A tyrosine flanked by arginines and lysines marked the binding site on the target, the protein component of ribonuclease P from Monoglobus. The binder was a helical minibinder of 71 residues. All structures and binding effects here were computed, and experiments might show something different.

Target sequence: MKGIAVLKRNTDFRRLYRQGKSAVTSTLVVYAMPNRQGTDRLGLTAGKKVGCAVKRNRAKRRLRALFADYSIKRLSGSVKKSCDFVIVARAAAVDASPARLRADFETAVSKVIKAAGV

Starting binder: DLDDDEKDELRDELVELLADVEDGDESTLKKMTSIAKRLGMSKGIVDALENSKDAVVARYLAVIMMVKLEQ

In silico complex, binder last:
């Protein structure tokens, strides 16, 4: 996905797990914390419990698309502080309805941004 | 000794458990403790997980376990 900076290093993911605000839903987990980069960054993970490589890649694509839409909303909402995000796909993310996955995503990001005070 | 697939599965489990950690949640802490024992973590770390009521402490200990899995 062009235009979205990526978290790739295990140390970046571990920082979010230790220090980030988190929200759990039936299909996904979101971690977030403010950063100093001037832009949002996204890390996506889908573990082996999600399924084979094809299923893991499908879950990641679905979550990346949701985050892209969300990023547009953040820009229109006058974002005051850029954040790092880690989104963890749970097994249900592969086949959840588009409405359920979007609802879970929106609930989770709203909770973590409110908790982080940004 | 754990193979790479088992390490990946434990890391994934830790990530999900971390997101579910709440003060006083014995079920989540018991699962993390079981992983710590399988990893051969010190008695001090295992005891800290069993007695923790602080989500910040539990999250920190889970990250230590993730680092061990990467070794």
């Amino acid at each position: 996905m062009k235009g979205i900076a990526v978290l790739k290093r295990n140390t970046d993911f571990r920082r979010l797990y230790r220090q980030g605000k988190s929200a759990v839903t039936s299909t996904l987990v979101v971690y977030a914390m403010p950063n100093r980069q001037g832009t949002d960054r996204l890390g996506l993970t889908a573990g082996k419990k999600v399924g084979c490589a094809v299923k893991r890649n499908r879950a990641k694509r679905r979550l990346r698309a949701l985050f892209a839409d969300y990023s547009i909303k953040r820009l229109s909402g006058s974002v005051k502080k850029s954040c790092d995000f880690v989104i963890v796909a749970r097994a249900a993310a592969v086949d959840a309805s588009p409405a359920r996955l979007r609802a879970d995503f929106e609930t989770a990001v709203s909770k973590v941004i409110k908790a982080a005070g940004v | 000794d754990l193979d790479d697939d088992e390490k990946d599965e434990l890391r994934d489990e830790l990530v999900e458990l971390l997101a579910d950690v709440e003060d006083g949640d014995e079920s989540t802490l018991k699962k993390m403790t079981s992983i710590a024992k399988r990893l051969g973590m010190s008695k001090g770390i295992v005891d800290a997980l069993e007695n923790s009521k602080d989500a910040v402490v539990a999250r920190y200990l889970a990250v230590i376990m993730m680092v061990k899995l990467e070794q």

That tyrosine, target Y17, met two binder helices. On helix 1, V15 and L18 lay against it, with V15 also touching target V88 and A19 touching target V29. The backbones of V15 and A19 hydrogen-bonded to target Y31, while binder D5 and D12 engaged target K48. On helix 4, Y60, V63, M66 and V67 covered the surface formed by target R14, Y17 and R18. Binder R59 bonded to the target backbone at Y17 and G20, and binder E70 reached target N10 and R14. This design served as the first lead.

D8E, in helix 1, left predicted binding about the same. The aspartate had only grazed target K48, and the glutamate, one methylene longer, did no more. Elsewhere, binder M66 lost its contact with target R14. The starting design remained the current lead.

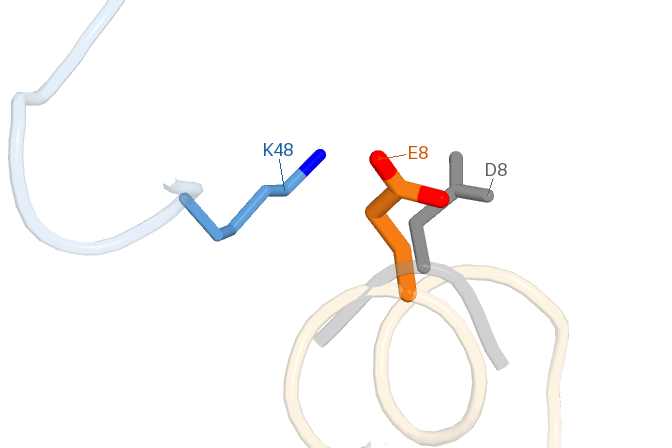
D8E beside target K48, with the old side chain in gray, the new one in orange and the target in blue. Dashes in these pictures mark polar contacts in a single prediction; only those that persist from model to model count as bonds in the text.

Shortening another helix 1 acid, E16D, brought a predicted loss. Binder E16 had been just within reach of target R90, and with aspartate the complex could not be modelled reliably. So faint an original contact did not readily explain the result. The mutation was dropped.

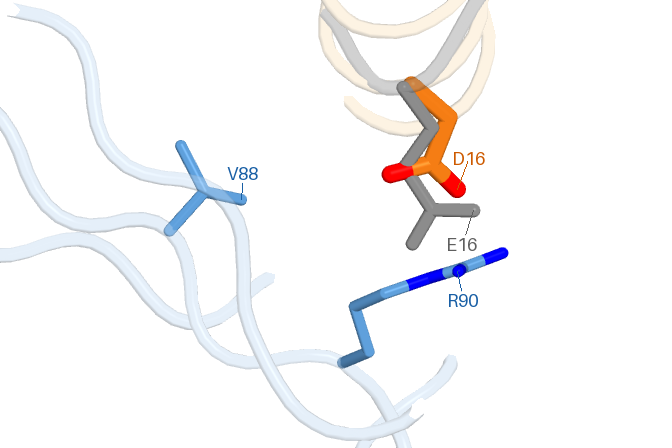
E16D laid onto the lead's pose, near target V88 and R90.

A19S+R59L+Y60E also came out as a predicted loss and was set aside. In the lead, binder A19 rested on target V29, R59 bonded to the target backbone, and Y60 lay against target R18. The variant had no dependable placement. Leucine cannot supply arginine's side-chain hydrogen bonds, and the other mutations may have weakened packing, but their separate effects were unknown.

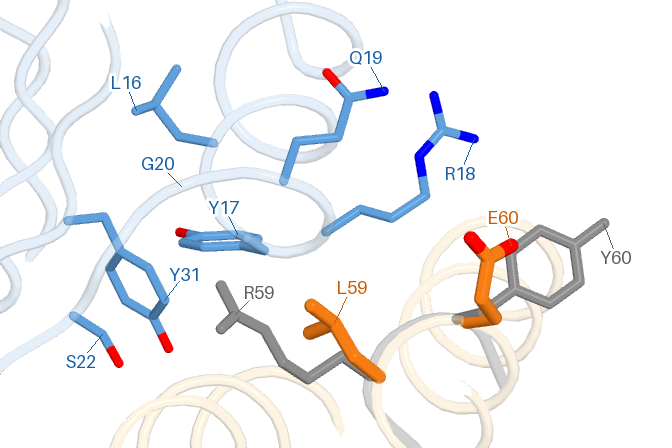
R59L and Y60E on the lead's pose, with target Y17, R18 and G20.

With L18N, in helix 1, came a large predicted gain. Leucine had simply leaned on target Y17, whereas asparagine hydrogen-bonded to that residue's backbone and to target Y31. Binder E16 now formed a salt bridge with target R90, and the A19 backbone bonded to target S22. In exchange, A19 left target V29, R59 released the Y17 backbone, and M66 left target R14. A small amide probably suited this spot because it could satisfy polar groups that leucine could not. This variant became the current lead.

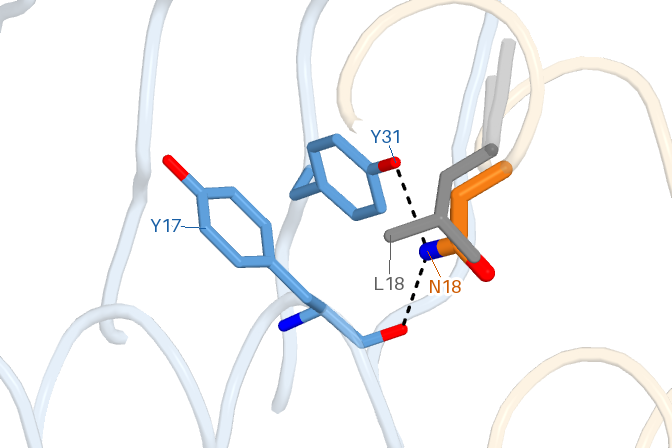
L18N with target Y17 and Y31.

Against that lead, E16Q+N18W+M66D produced a large predicted loss. It removed the charge with which binder E16 paired with target K49 and R90, replaced the bonding amide of N18 with a bulky ring, and put an acid where M66 had touched target Y17. No trustworthy pose emerged, and any of these changes could have been responsible. None was kept.

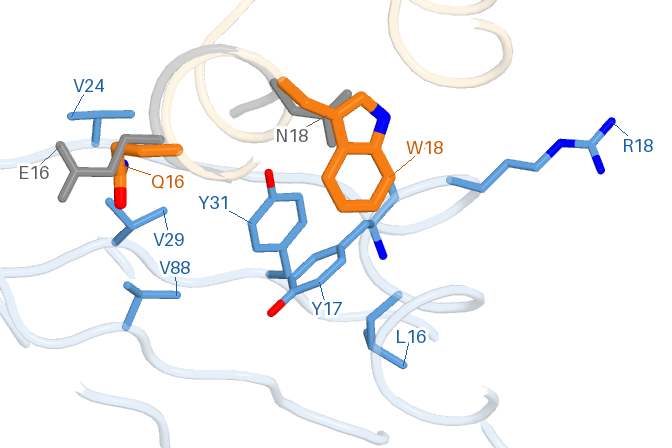
N18W and E16Q overlaid on the lead's pose, among target Y17, V29 and Y31.

A large predicted loss likewise ruled out V15L+E16D+N18D. Binder V15 had fitted against target Y17 and V88, E16 had reached target K49 and R90, and N18 had bonded to target Y17 and Y31. The variant's binding mode was uncertain. Although each swap looked conservative, together they altered shape, shortened reach and removed a hydrogen-bond donor.

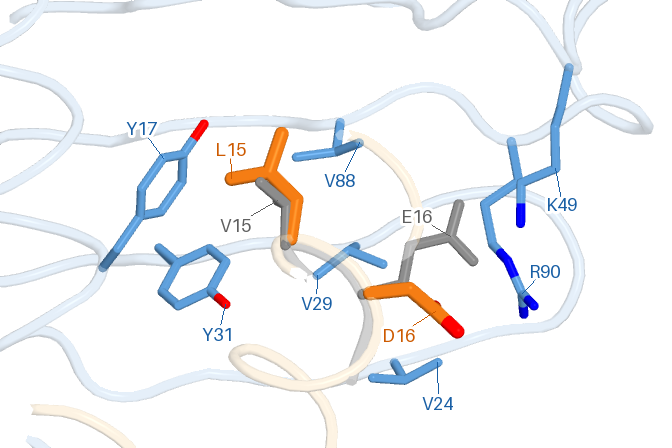
E16D and V15L on the lead's pose, with target Y17, K49, V88 and R90.

The charge reversal R11E, in helix 1, gave a predicted loss. Arginine had brushed target Y17, and glutamate found no lasting partner, although binder D12 gained a hydrogen bond to the backbone of target K49. These small changes left the loss unexplained, but adding an acid near a basic surface was evidently no guarantee of improvement. R11 stayed.

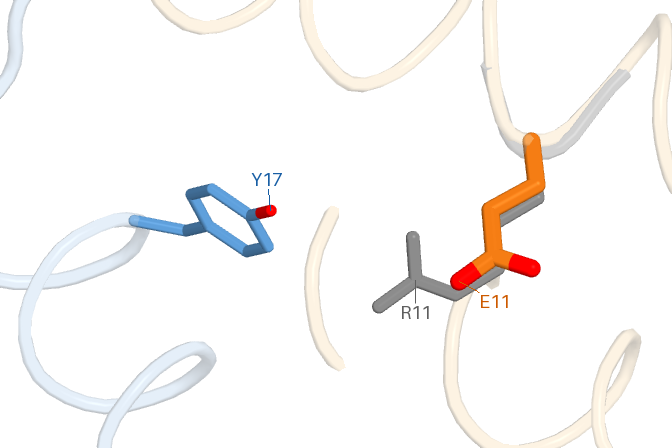
R11E near target Y17.

D23V made no appreciable difference to predicted binding. The aspartate, at the end of helix 1, had only skimmed target K111, and valine made no persistent contact. The position appeared peripheral to the interface, and the current lead was unchanged.

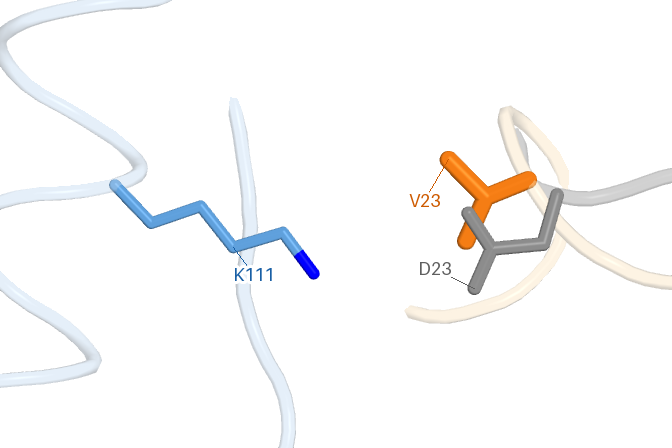
D23V near target K111.

For D5N+E16S+E70Q, the result was a large predicted loss. Each mutation neutralized a binder acid involved in salt bridging: D5 with target K48, E16 with target K49 and R90, and E70 with target R14. The variant could not be placed with any certainty and was discarded. Weaker charge complementarity was a plausible cause, though the share of each position could not be read from this combination.

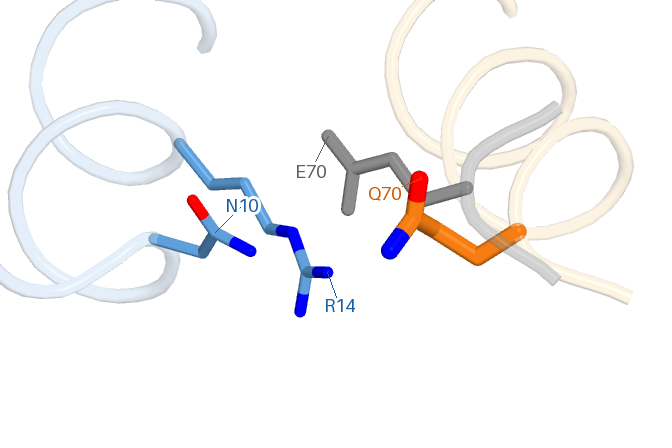
E70Q laid onto the lead's pose, beside target N10 and R14.

V15Y alone caused a large predicted loss. Valine had nestled against target Y17 and V88 while its backbone bonded to target Y31. With tyrosine there was no well-defined complex, suggesting that this space could not accommodate a large aromatic side chain. The lead kept its valine.

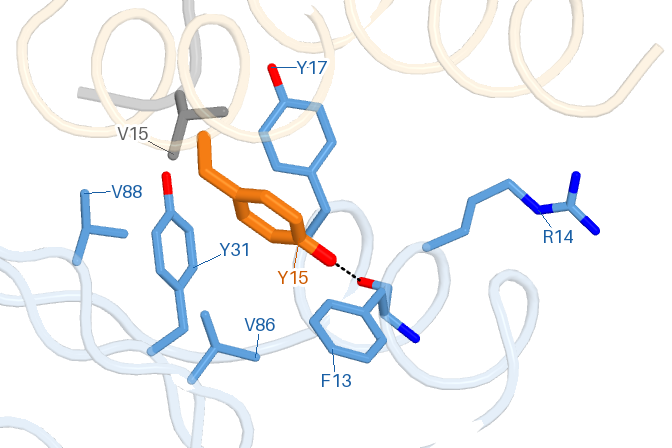
V15Y among target F13, Y17, Y31 and V88.

Tried by itself, E16Q led to a large predicted loss and was rejected. Glutamine is nearly the size of glutamate but cannot form its salt bridges to target K49 and R90, and the variant lacked a reliable pose. The inference was that a polar side chain here depended on both charge and reach, which also fitted the earlier result with aspartate.

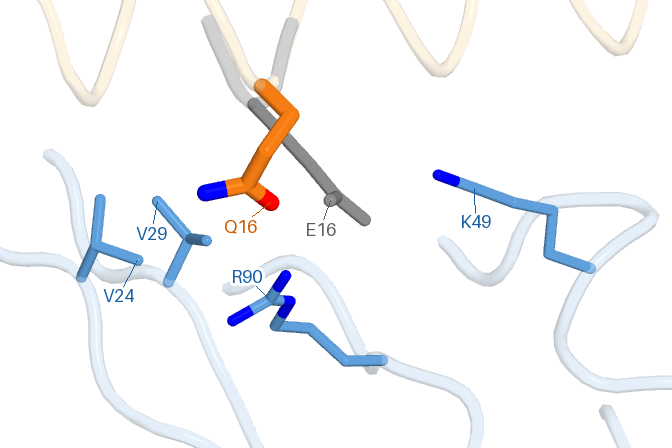
E16Q on the lead's pose, with target V29, K49 and R90.

On helix 4, V67D resulted in a large predicted loss. Valine had packed against target R14. Aspartate formed a salt bridge with that arginine instead, while the existing bridge from binder E70 disappeared. The new acid seemed to compete for a partner that was already engaged, giving up nonpolar contact in the process. V67 was retained.

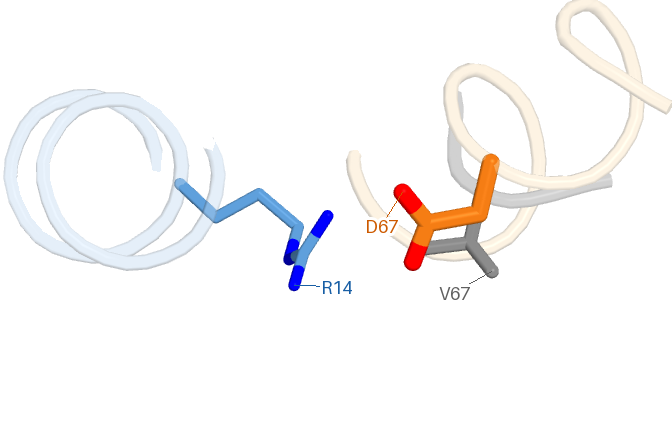
V67D beside target R14.

R59Q+Y60F+V63I, all in helix 4, showed a large predicted loss. In the current lead, all of these residues touched target R18. Binder R59 also hydrogen-bonded to target S22 and the G20 backbone, and V63 lay against target R14 and Y17. The variant gave no convincing arrangement, so lost hydrogen bonds, the missing hydroxyl and crowding by isoleucine could not be told apart as causes. It was not carried forward.

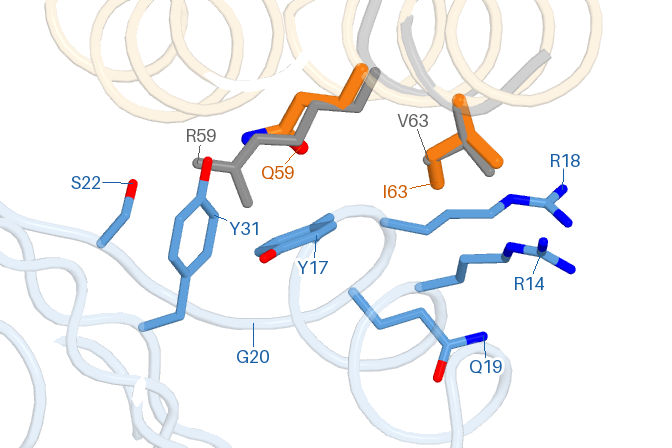
R59Q and V63I overlaid on the lead's pose, with target R14, Y17, R18, G20 and S22.

A large predicted loss followed E70I. The glutamate had formed a salt bridge with target R14, which isoleucine could not replace, and the binder's position became uncertain. Together with V67D, this suggested that the arginine was best served by nonpolar contact from binder position 67 and a charge from position 70. The lead stood.

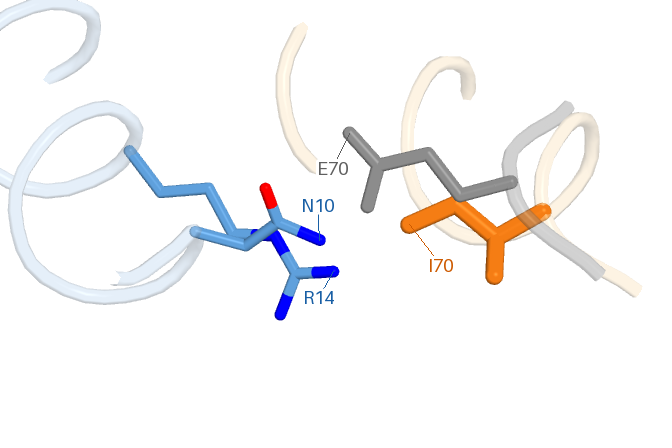
E70I on the lead's pose, near target N10 and R14.

D8E+V15I+E16I, all in helix 1, delivered a predicted gain. Binder E8 kept the contact that D8 had with target K48 and added a salt bridge. I15 retained packing on target Y17 and the backbone bond to target Y31, but no longer lay against target V88. I16 gave up the salt bridges to target K49 and R90, and rested on target V29 and R90. Nonpolar packing may thus have compensated for the lost charge in a way that glutamine could not. D8E had been neutral in the starting design, but no mutation was tested alone in this background, so the credit belonged to the set. The variant became the current lead, with N18 retained.

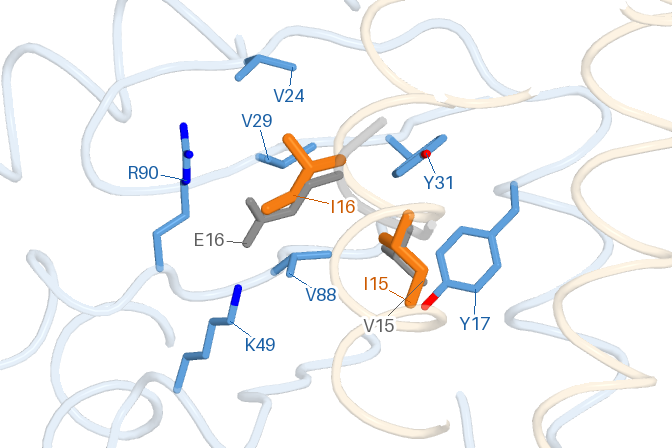
V15I and E16I with target Y17, V29, V88 and R90.

Introduced into the new lead, R59W incurred a large predicted loss. Arginine had run alongside target R18 and hydrogen-bonded to target S22 and the G20 backbone. No credible pose was found with tryptophan, whose rigid ring probably could not reproduce the reach and bonding of the flexible arginine. R59 was kept.

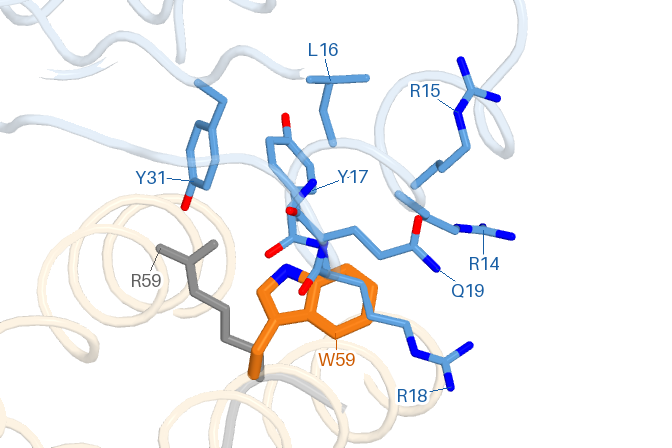
R59W laid onto the lead's pose, among target R14, Y17, R18 and Y31.

I16D+N18L+D25K registered a large predicted loss and was not adopted. The binder shifted on the target. Its D16 left target V29 and R90 for the stretch from G47 to K49, bonding to the backbone there. Binder L18 touched target Y17 without asparagine's hydrogen bonds, and K25, at a loop position that had made no regular contact, brought positive charge close to target R90. Binder E9 and D12 gained contacts with target K48, but D5 lost its salt bridge, E8 its packing, and I15 its hold on target Y17. Undoing L18N and adding charge repulsion may both have contributed, though neither was isolated here.

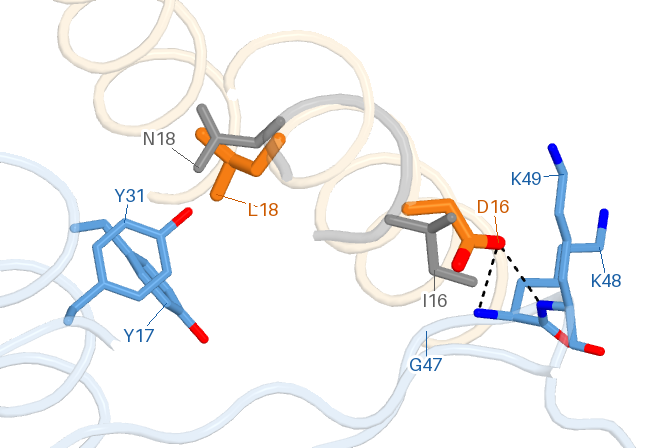
I16D and N18L, with the earlier binder laid onto the new pose, beside target Y17, Y31, G47, K48 and K49.

The best design overall carried D8E+V15I+E16I+L18N. It represented a large predicted gain over the start, and its interface was modelled with confidence.

Final binder: DLDDDEKEELRDELIILNADVEDGDESTLKKMTSIAKRLGMSKGIVDALENSKDAVVARYLAVIMMVKLEQ

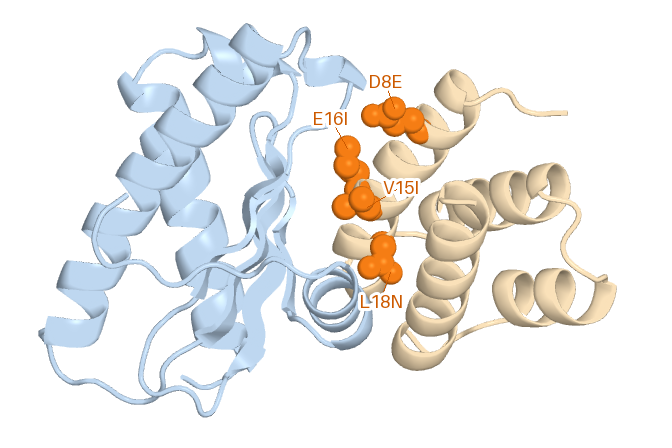
The whole final complex, with the target in pale blue, the binder in pale orange and the side chains changed from the start as orange spheres.

The predictions favored a binder that surrounded target Y17 with nonpolar side chains while satisfying the polar groups beside it. On helix 1, the clearest preference was for asparagine at position 18, bonding to the target's Y17 backbone and Y31. Position 15 suited a compact branched residue, valine or isoleucine. Position 16 worked either as a glutamate reaching target K49 and R90 or, alongside E8 and I15, as an isoleucine against target V29 and R90. Acids at binder positions 5 and 8 paired with target K48, although their individual value was not established.

On helix 4, the favored arrangement kept R59 for hydrogen bonds to target G20 and S22, used Y60, V63, M66 and V67 to cover target R14, Y17 and R18, and paired E70 with target R14. The predictions argued against bulky aromatics at binder positions 15 and 59, a shorter acid or a neutral amide at 16, an acid at 11 or 67, and a nonpolar replacement at 70. Basic as this site was, negative charge appeared useful only where it reached a partner without displacing packing or an existing salt bridge.